# Antibody Fv design against the Veillonella magna phage tail assembly chaperone

Target, the phage tail assembly chaperone of Veillonella magna: MAVNVQDLISKKESIEAKKKQTYDFDTSIGTVTATMPSLSFMAEMSTMDDTSEAEQFLVLSMITEPNLKDKELQQAYECVEPIDIVRKLFLPGEIGELTKAILRTAGFGKGIEAKLHDELKN

Starting Fv, with heavy (HC) and light (LC) chains each numbered sequentially: VH: EVQLLESGGGLVQPGGSLRLSCAASGFPISLYATSWVRQAPGKGLEWVSAISGRKGSTYYADSVKGRFTISRDNSKNTLYLQMNSLRAEDTAVYYCAKRGLFGIYWGQGTLVTVSS VL: DIQMTQSPSSLSASVGDRVTITCRASQSVSFYLNWYQQKPGKAPKLLIYAADDLESGVPSRFSGSGSGTDFTLTISSLQPEDFATYYCQQDYDWSSMTFGQGTKVEIK

A model of the two together, with the target as the first chain:
Amino acid sequence: MAVNVQDLISKKESIEAKKKQTYDFDTSIGTVTATMPSLSFMAEMSTMDDTSEAEQFLVLSMITEPNLKDKELQQAYECVEPIDIVRKLFLPGEIGELTKAILRTAGFGKGIEAKLHDELKN
Amino acid sequence: EVQLLESGGGLVQPGGSLRLSCAASGFPISLYATSWVRQAPGKGLEWVSAISGRKGSTYYADSVKGRFTISRDNSKNTLYLQMNSLRAEDTAVYYCAKRGLFGIYWGQGTLVTVSS
Amino acid sequence: DIQMTQSPSSLSASVGDRVTITCRASQSVSFYLNWYQQKPGKAPKLLIYAADDLESGVPSRFSGSGSGTDFTLTISSLQPEDFATYYCQQDYDWSSMTFGQGTKVEIK
Repeated sequence: MAVNVQDLISKKESIEAKKKQTYDFDTSIGTVTATMPSLSFMAEMSTMDDTSEAEQFLVLSMITEPNLKDKELQQAYECVEPIDIVRKLFLPGEIGELTKAILRTAGFGKGIEAKLHDELKN
Repeated sequence: EVQLLESGGGLVQPGGSLRLSCAASGFPISLYATSWVRQAPGKGLEWVSAISGRKGSTYYADSVKGRFTISRDNSKNTLYLQMNSLRAEDTAVYYCAKRGLFGIYWGQGTLVTVSS
Repeated sequence: DIQMTQSPSSLSASVGDRVTITCRASQSVSFYLNWYQQKPGKAPKLLIYAADDLESGVPSRFSGSGSGTDFTLTISSLQPEDFATYYCQQDYDWSSMTFGQGTKVEIK
């Protein structure tokens, strides 16, 4: 139940691997694959003034399959900037929902409850 | 760790002026949206003013437009609210707030009392 | 400005009751809706962010739901420490960050 130092040392590779996992999401355009956003990425996203632009930036940056920056794809959808593809492919409400789903892979939305430490259970 | 420390509240007469300060730490104030929120005694929370992050654009509630000015000094990492032509209805606790990715970080507040 | 309207303005309830508070935005705020609890003399405390995500340290009897314009805060079994005023707040448009008028939850 309680975690100890030796358990953490023995789990180093699995803990590090979990942070690099990719996730599949079913969308209106099909299944896409995205990575978990890092803390540094989240900090950068938080500096963006426009909420819609921040969401599109996250979606563009975290989706690894399909390659949304593929030149042929970008040209076919007449993108001026790479980020344009996001609003051209996805439904307006879907961009927000996908953003929230991707953020949950980083542990957002999982409350951590405090409990009194029971020293008498010995 | 994000911290916001308000100061500059006090007693002032109607028509007077006061400048509130909010010393920020744990983040560069030049990159994140920050705001002032107030609460009059026995009343609800009221947004007062905001300044955007990178652009530094300023916004005001109608109730304070033309009387209050939000600003920041990036070298001191400090947010300001200059309050002019104060009225009795401006009496409130004023909170400094920072935009988080979700939700906001609050200061502890500073009391402004406008009374004869 | 995006107007936020809470309902009800106040309610009376007993310990153990299920309490529901609603919040309506004048235009879509997607999932960018927060809920705060405030007790007299204290600063507001974040309970729920992103419409339905529980802030760390907040008891699981609190939950949020909704998206777009209609949102709900639910307390599944009211506890003595839950008698407070609750506010919704949108942070979709930070240029006019707005709060609901509050809902006071009182002991019956």

All structures and changes in binding described here came from prediction, not experiment.

## Step 1. HC A33->L + HC G100->N + LC D53->W

LC D53, in CDR-L2, formed a salt bridge with target R104 and lay against G109. HC A33 (CDR-H1) and HC G100 (CDR-H3) had no consistent target contact.

The modelled interface improved, and this design became the reference. LC W53 spread across target K100, L103, R104, F108 and G109, while both new HC residues stayed off the target. Covering this partly hydrophobic patch probably outweighed losing the salt bridges from LC D53 and LC D52 to target R104, though the tryptophan was not tested alone.

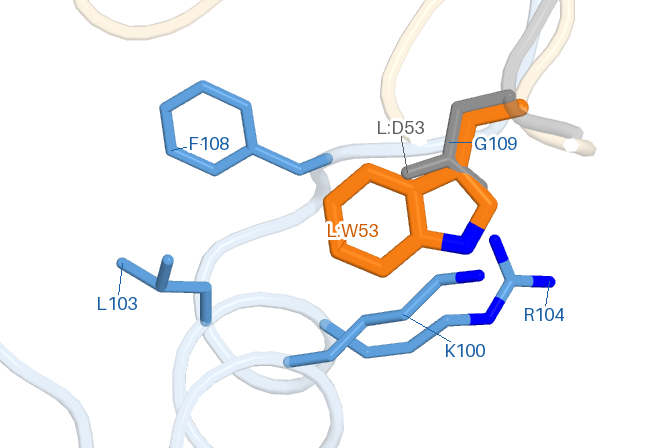
LC D53->W beside target K100, L103, R104, F108 and G109, with the old side chain gray, the new one orange and target residues blue. In every panel, a dashed line is a polar contact in that particular model; the description keeps to bonds found in a majority of the models.

## Step 2. HC L101->I + LC Y49->L

HC L101, in CDR-H3, rested on target M45 and F108. The framework residue LC Y49 also touched target F108 and hydrogen-bonded to the G109 backbone.

Predicted affinity fell sharply, so the reference was kept. HC I101 met target M45 and S46, LC L49 made no lasting contact, and LC W53 slipped off target R104. Reduced cover around target F108 may have contributed, but the two mutations' effects could not be separated.

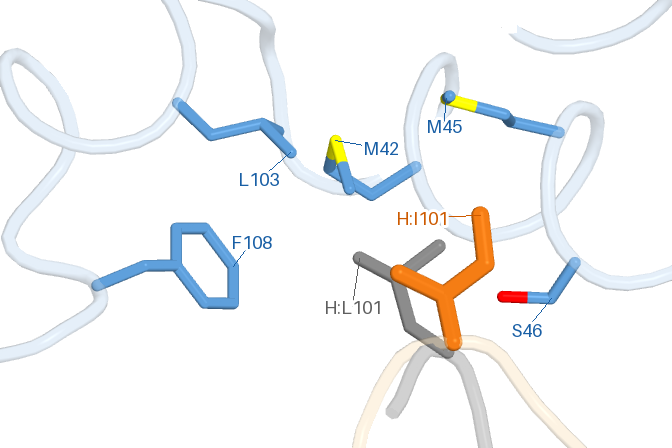
HC L101->I near target M45, S46 and F108.

## Step 3. HC L31->F + HC R54->Y

HC L31 (CDR-H1) only grazed target T47, to which HC R54 (CDR-H2) made a hydrogen bond.

The pair came out behind in the prediction and was dropped. HC F31 remained marginal, and HC Y54 leaned on target T47 without bonding to it. The rings apparently offered too little in exchange for that polar contact.

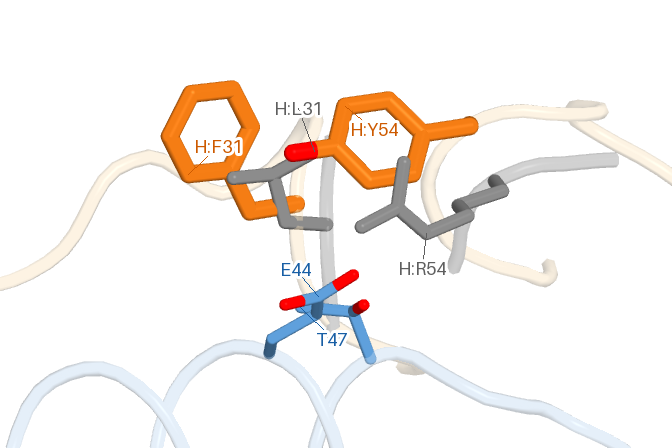
HC R54->Y + HC L31->F with target E44 and T47.

## Step 4. HC R54->Q + HC F102->Y + LC Y32->M + LC Y92->H

HC R54 hydrogen-bonded to target T47, and HC F102 (CDR-H3) sat against target L103 and F108. LC Y32 (CDR-L1) and LC Y92 (CDR-L3) both contacted target T51, hydrogen-bonding to target E55 and the T51 backbone respectively.

A large predicted loss left the reference unchanged. The variant could not be placed reliably on the target, so its contacts were unknown. Disturbing several hydrogen bonds while bringing a hydroxyl to a hydrophobic patch was one plausible cause.

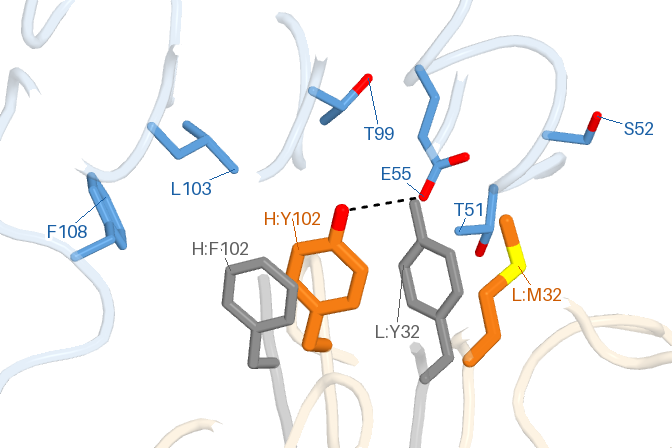
LC Y32->M + HC F102->Y with target T51, E55, L103 and F108.

## Step 5. HC Y32->F + LC W53->E

HC Y32, in CDR-H1, lay against target S46 and T47. LC W53 covered the target patch around L103, R104 and F108.

The modelled interaction got much weaker, and neither mutation was kept. No dependable binding geometry emerged. Exchanging a broad ring for a charged side chain seemed a likelier cause than removing a hydroxyl.

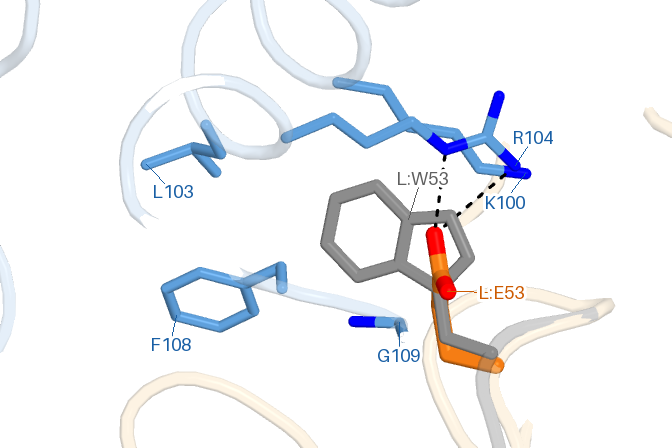
LC W53->E with target L103, R104 and F108.

## Step 6. HC Y32->L + LC Y92->D

HC Y32 touched target S46 and T47, while LC Y92 rested on target T51 and made a backbone hydrogen bond there.

This variant came out far behind in the prediction and was set aside. Its placement was too uncertain for contacts to explain the result, although both mutations removed aromatic surface from the interface.

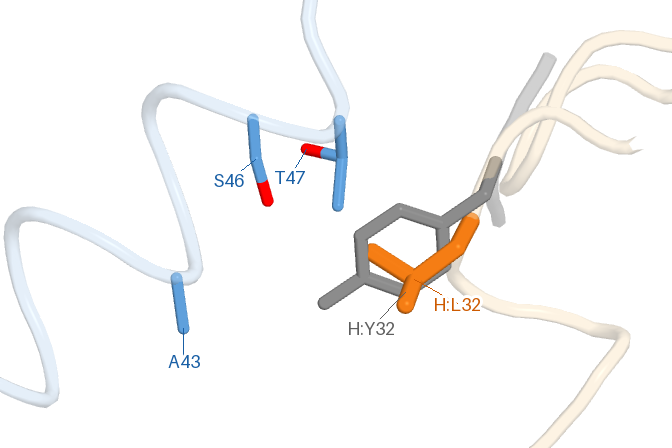
HC Y32->L near target A43, S46 and T47.

## Step 7. HC S52->G + HC L101->F + LC F31->W + LC D91->G

HC L101 contacted target M45 and F108, and LC F31 (CDR-L1) lay on target G96 and K100. HC S52 (CDR-H2) and LC D91 (CDR-L3) merely brushed target D49 and T51 respectively.

Predicted affinity rose, and all four mutations entered the reference. LC W31 hydrogen-bonded to the target G96 backbone and pressed against T99 and K100. HC F101 settled on target M45 and S46, HC F102 reached target M42, and LC Y49 lost its packing against target F108. Both glycines remained peripheral. The indole NH, a donor that phenylalanine lacks, may have helped, but no mutation was isolated.

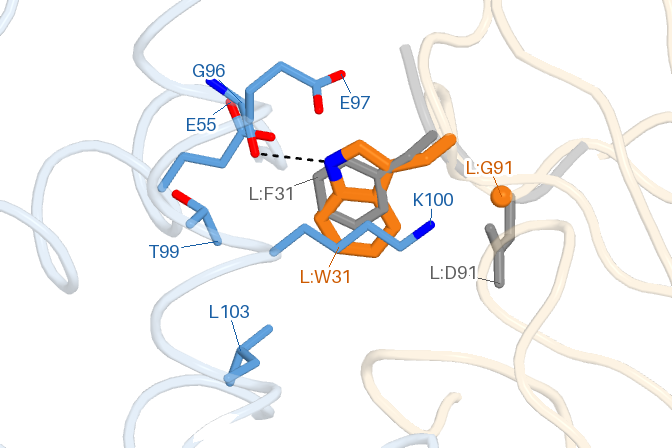
LC F31->W + LC D91->G with target E55, G96, T99 and K100.

## Step 8. HC Y32->F + LC W53->E

The pair from step 5 was applied to the new reference, where HC Y32 still touched target S46 and T47 and LC W53 still covered the patch around target L103.

The modelled interface deteriorated, and the reference stood. HC F32 kept the tyrosine's contacts. LC E53 and LC D52 both formed salt bridges with target R104, but LC position 53 no longer covered target K100, L103 or F108, and LC Y49 lost its hydrogen bond. Charge pairing appeared to be a poor substitute for broad packing here.

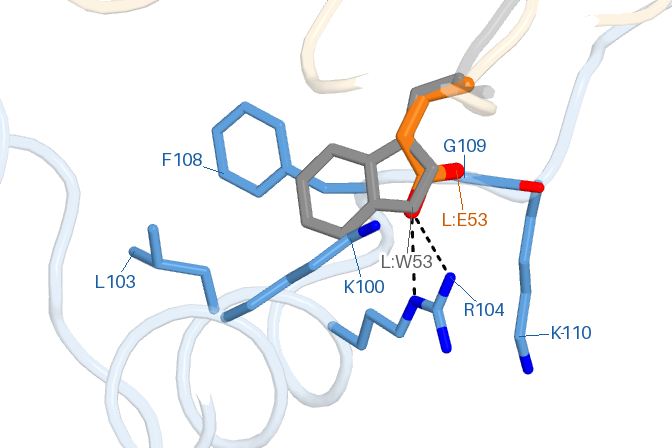
LC W53->E beside target K100, R104, F108 and G109.

## Step 9. LC W31->Y + LC A50->R

LC W31 bonded to the target G96 backbone and lay against T99 and K100. LC A50 (CDR-L2) made a backbone hydrogen bond to target K100.

The predicted loss was large, and the pair was discarded. Both hydrogen bonds survived, and LC Y31 added one to target E55 while leaving T99. HC F102 lost target M42 and L103, which HC F101 picked up. This rearrangement, or an arginine's positive charge near target K100, might have been responsible.

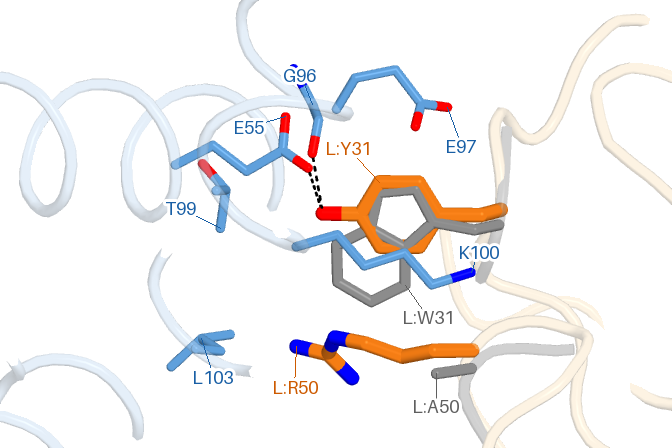
LC W31->Y + LC A50->R with target E55, G96, T99 and K100.

## Step 10. LC Y32->M + LC Y92->Q

Both tyrosines rested on target T51, and LC Y32 also hydrogen-bonded to target E55.

Predicted affinity fell, so the tyrosines stayed. LC M32 still touched target T51 but had no bond to E55. LC Q92 kept the backbone hydrogen bond and traded packing on target T51 for a bond to target S52. The new polar contacts seemingly did not repay those losses.

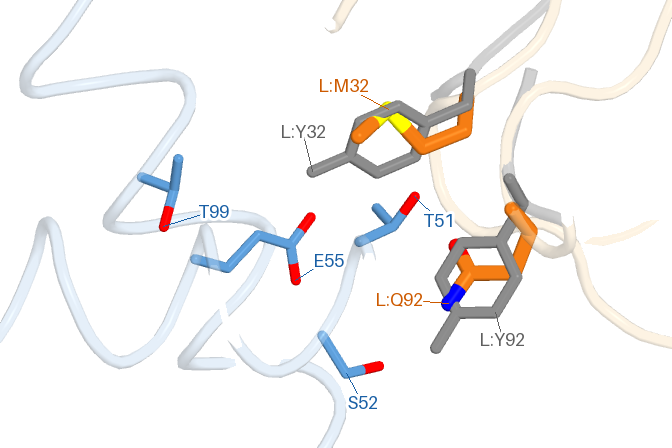
LC Y32->M + LC Y92->Q near target T51, S52 and E55.

## Step 11. HC I104->L + LC Y92->I

HC I104, in CDR-H3, had no persistent target contact. LC Y92 engaged target T51 through packing and a backbone hydrogen bond.

The variant came out ahead in the prediction and became the reference. LC I92 preserved both interactions, suggesting that a ring was unnecessary there, and HC L104 stayed off the target. HC F102 lost target M42, and LC Y49 lost its bond to target G109. The contacts did not explain the gain.

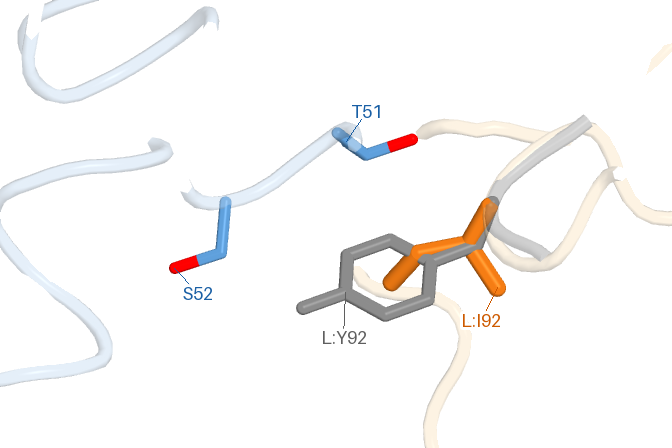
LC Y92->I beside target T51 and S52.

## Step 12. HC Y32->S + LC Y49->F + LC A50->D + LC W53->Q

HC Y32 lay on target S46 and T47, and LC Y49 now only skimmed target F108 and G109. LC A50 bonded to target K100, part of the patch beneath LC W53.

The modelled interface deteriorated badly, and nothing was carried forward. Without a trustworthy pose, removal of the rings at HC 32 and LC 53 was only a possible explanation.

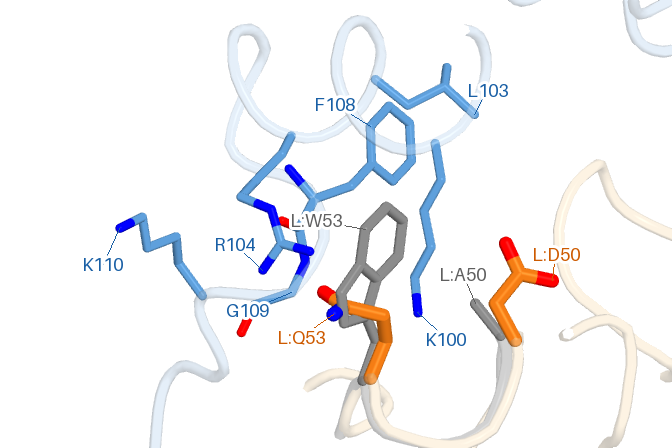
LC W53->Q + LC A50->D near target K100, R104 and F108, with the variant superimposed on the reference's pose.

## Step 13. HC G52->S + HC N100->S + LC W31->N + LC W53->D

HC G52 and HC N100 lightly touched target D49 and S46 respectively. LC W31 engaged target G96, T99 and K100, and LC W53 covered the adjoining patch.

Predicted affinity dropped steeply, leaving the reference in place. The complex could not be modelled with confidence. Replacing both tryptophans with small polar residues probably removed too much packing surface.

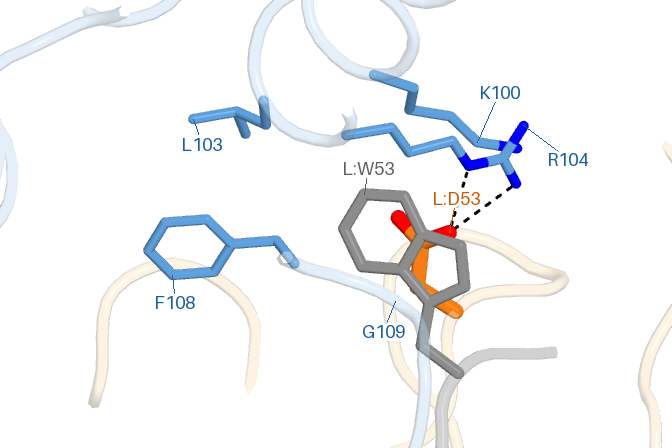
LC W53->D with target K100, L103, R104 and F108.

## Step 14. HC L31->K + LC W53->V

HC L31 scarcely reached target T47, whereas LC W53 spanned target K100, L103, R104, F108 and G109.

The modelled interaction got weaker, and the pair was not adopted. HC K31 rested on target T47, but LC V53 reached only target G109. LC A50 lost its hydrogen bond, although HC R99 gained some and LC D52 regained its salt bridge with target R104. Valine, though hydrophobic, was probably too small for the patch.

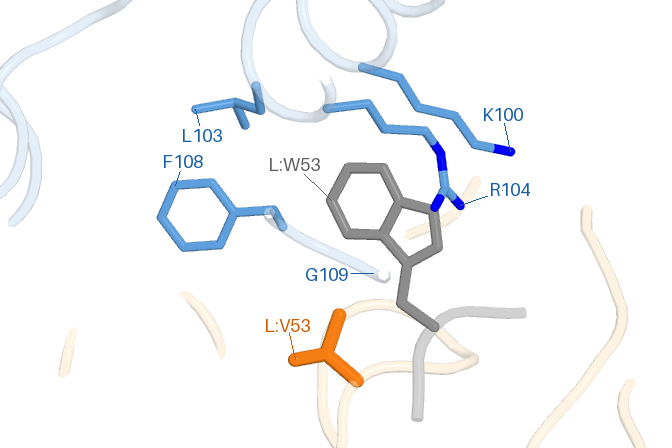
LC W53->V beside target L103, R104, F108 and G109.

## Final design

The best design was the reference from step 11: VH: EVQLLESGGGLVQPGGSLRLSCAASGFPISLYLTSWVRQAPGKGLEWVSAIGGRKGSTYYADSVKGRFTISRDNSKNTLYLQMNSLRAEDTAVYYCAKRNFFGLYWGQGTLVTVSS VL: DIQMTQSPSSLSASVGDRVTITCRASQSVSWYLNWYQQKPGKAPKLLIYAADWLESGVPSRFSGSGSGTDFTLTISSLQPEDFATYYCQQGIDWSSMTFGQGTKVEIK

It carried HC A33->L + HC S52->G + HC G100->N + HC L101->F + HC I104->L + LC F31->W + LC D53->W + LC D91->G + LC Y92->I. The predicted gain over the start was large, and the interface was modelled with confidence.

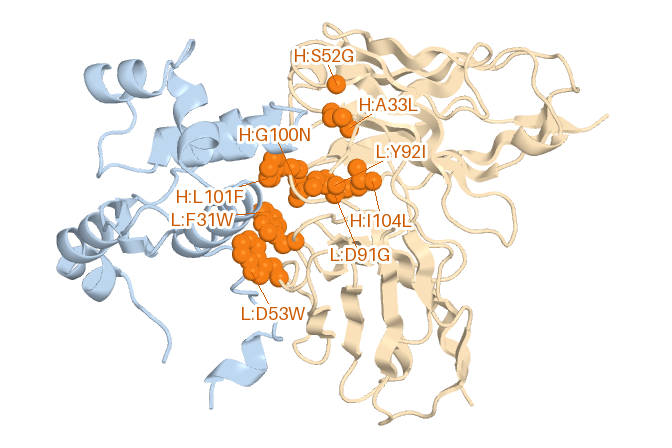
The whole final complex, with the target pale blue, the binder pale orange and side chains that differ from the start as orange spheres.

## What this target wants from a binder

The predictions favored broad aromatic cover of the target from G96 to G109. Tryptophan suited LC 53, over target L103, R104 and F108, and LC 31, where it also bonded to the target G96 backbone. Phenylalanines at HC 101 and HC 102 extended the hydrophobic contact from target M45 to F108.

Around that core, the favored design kept a ring at HC 32 against target S46 and T47, and isoleucine at LC 92 against target T51. Its polar contacts included HC R54 to target T47, LC Y32 to target E55, and LC D52 and the small LC A50 to target K100.

The predictions disfavored variants with smaller or acidic residues at LC 53, even when salt bridges formed. The same held for charge at LC 50, methionine at LC 32, leucine at LC 49, and histidine, aspartate or glutamine at LC 92. Because every step combined mutations, these preferences at single positions remained inferences.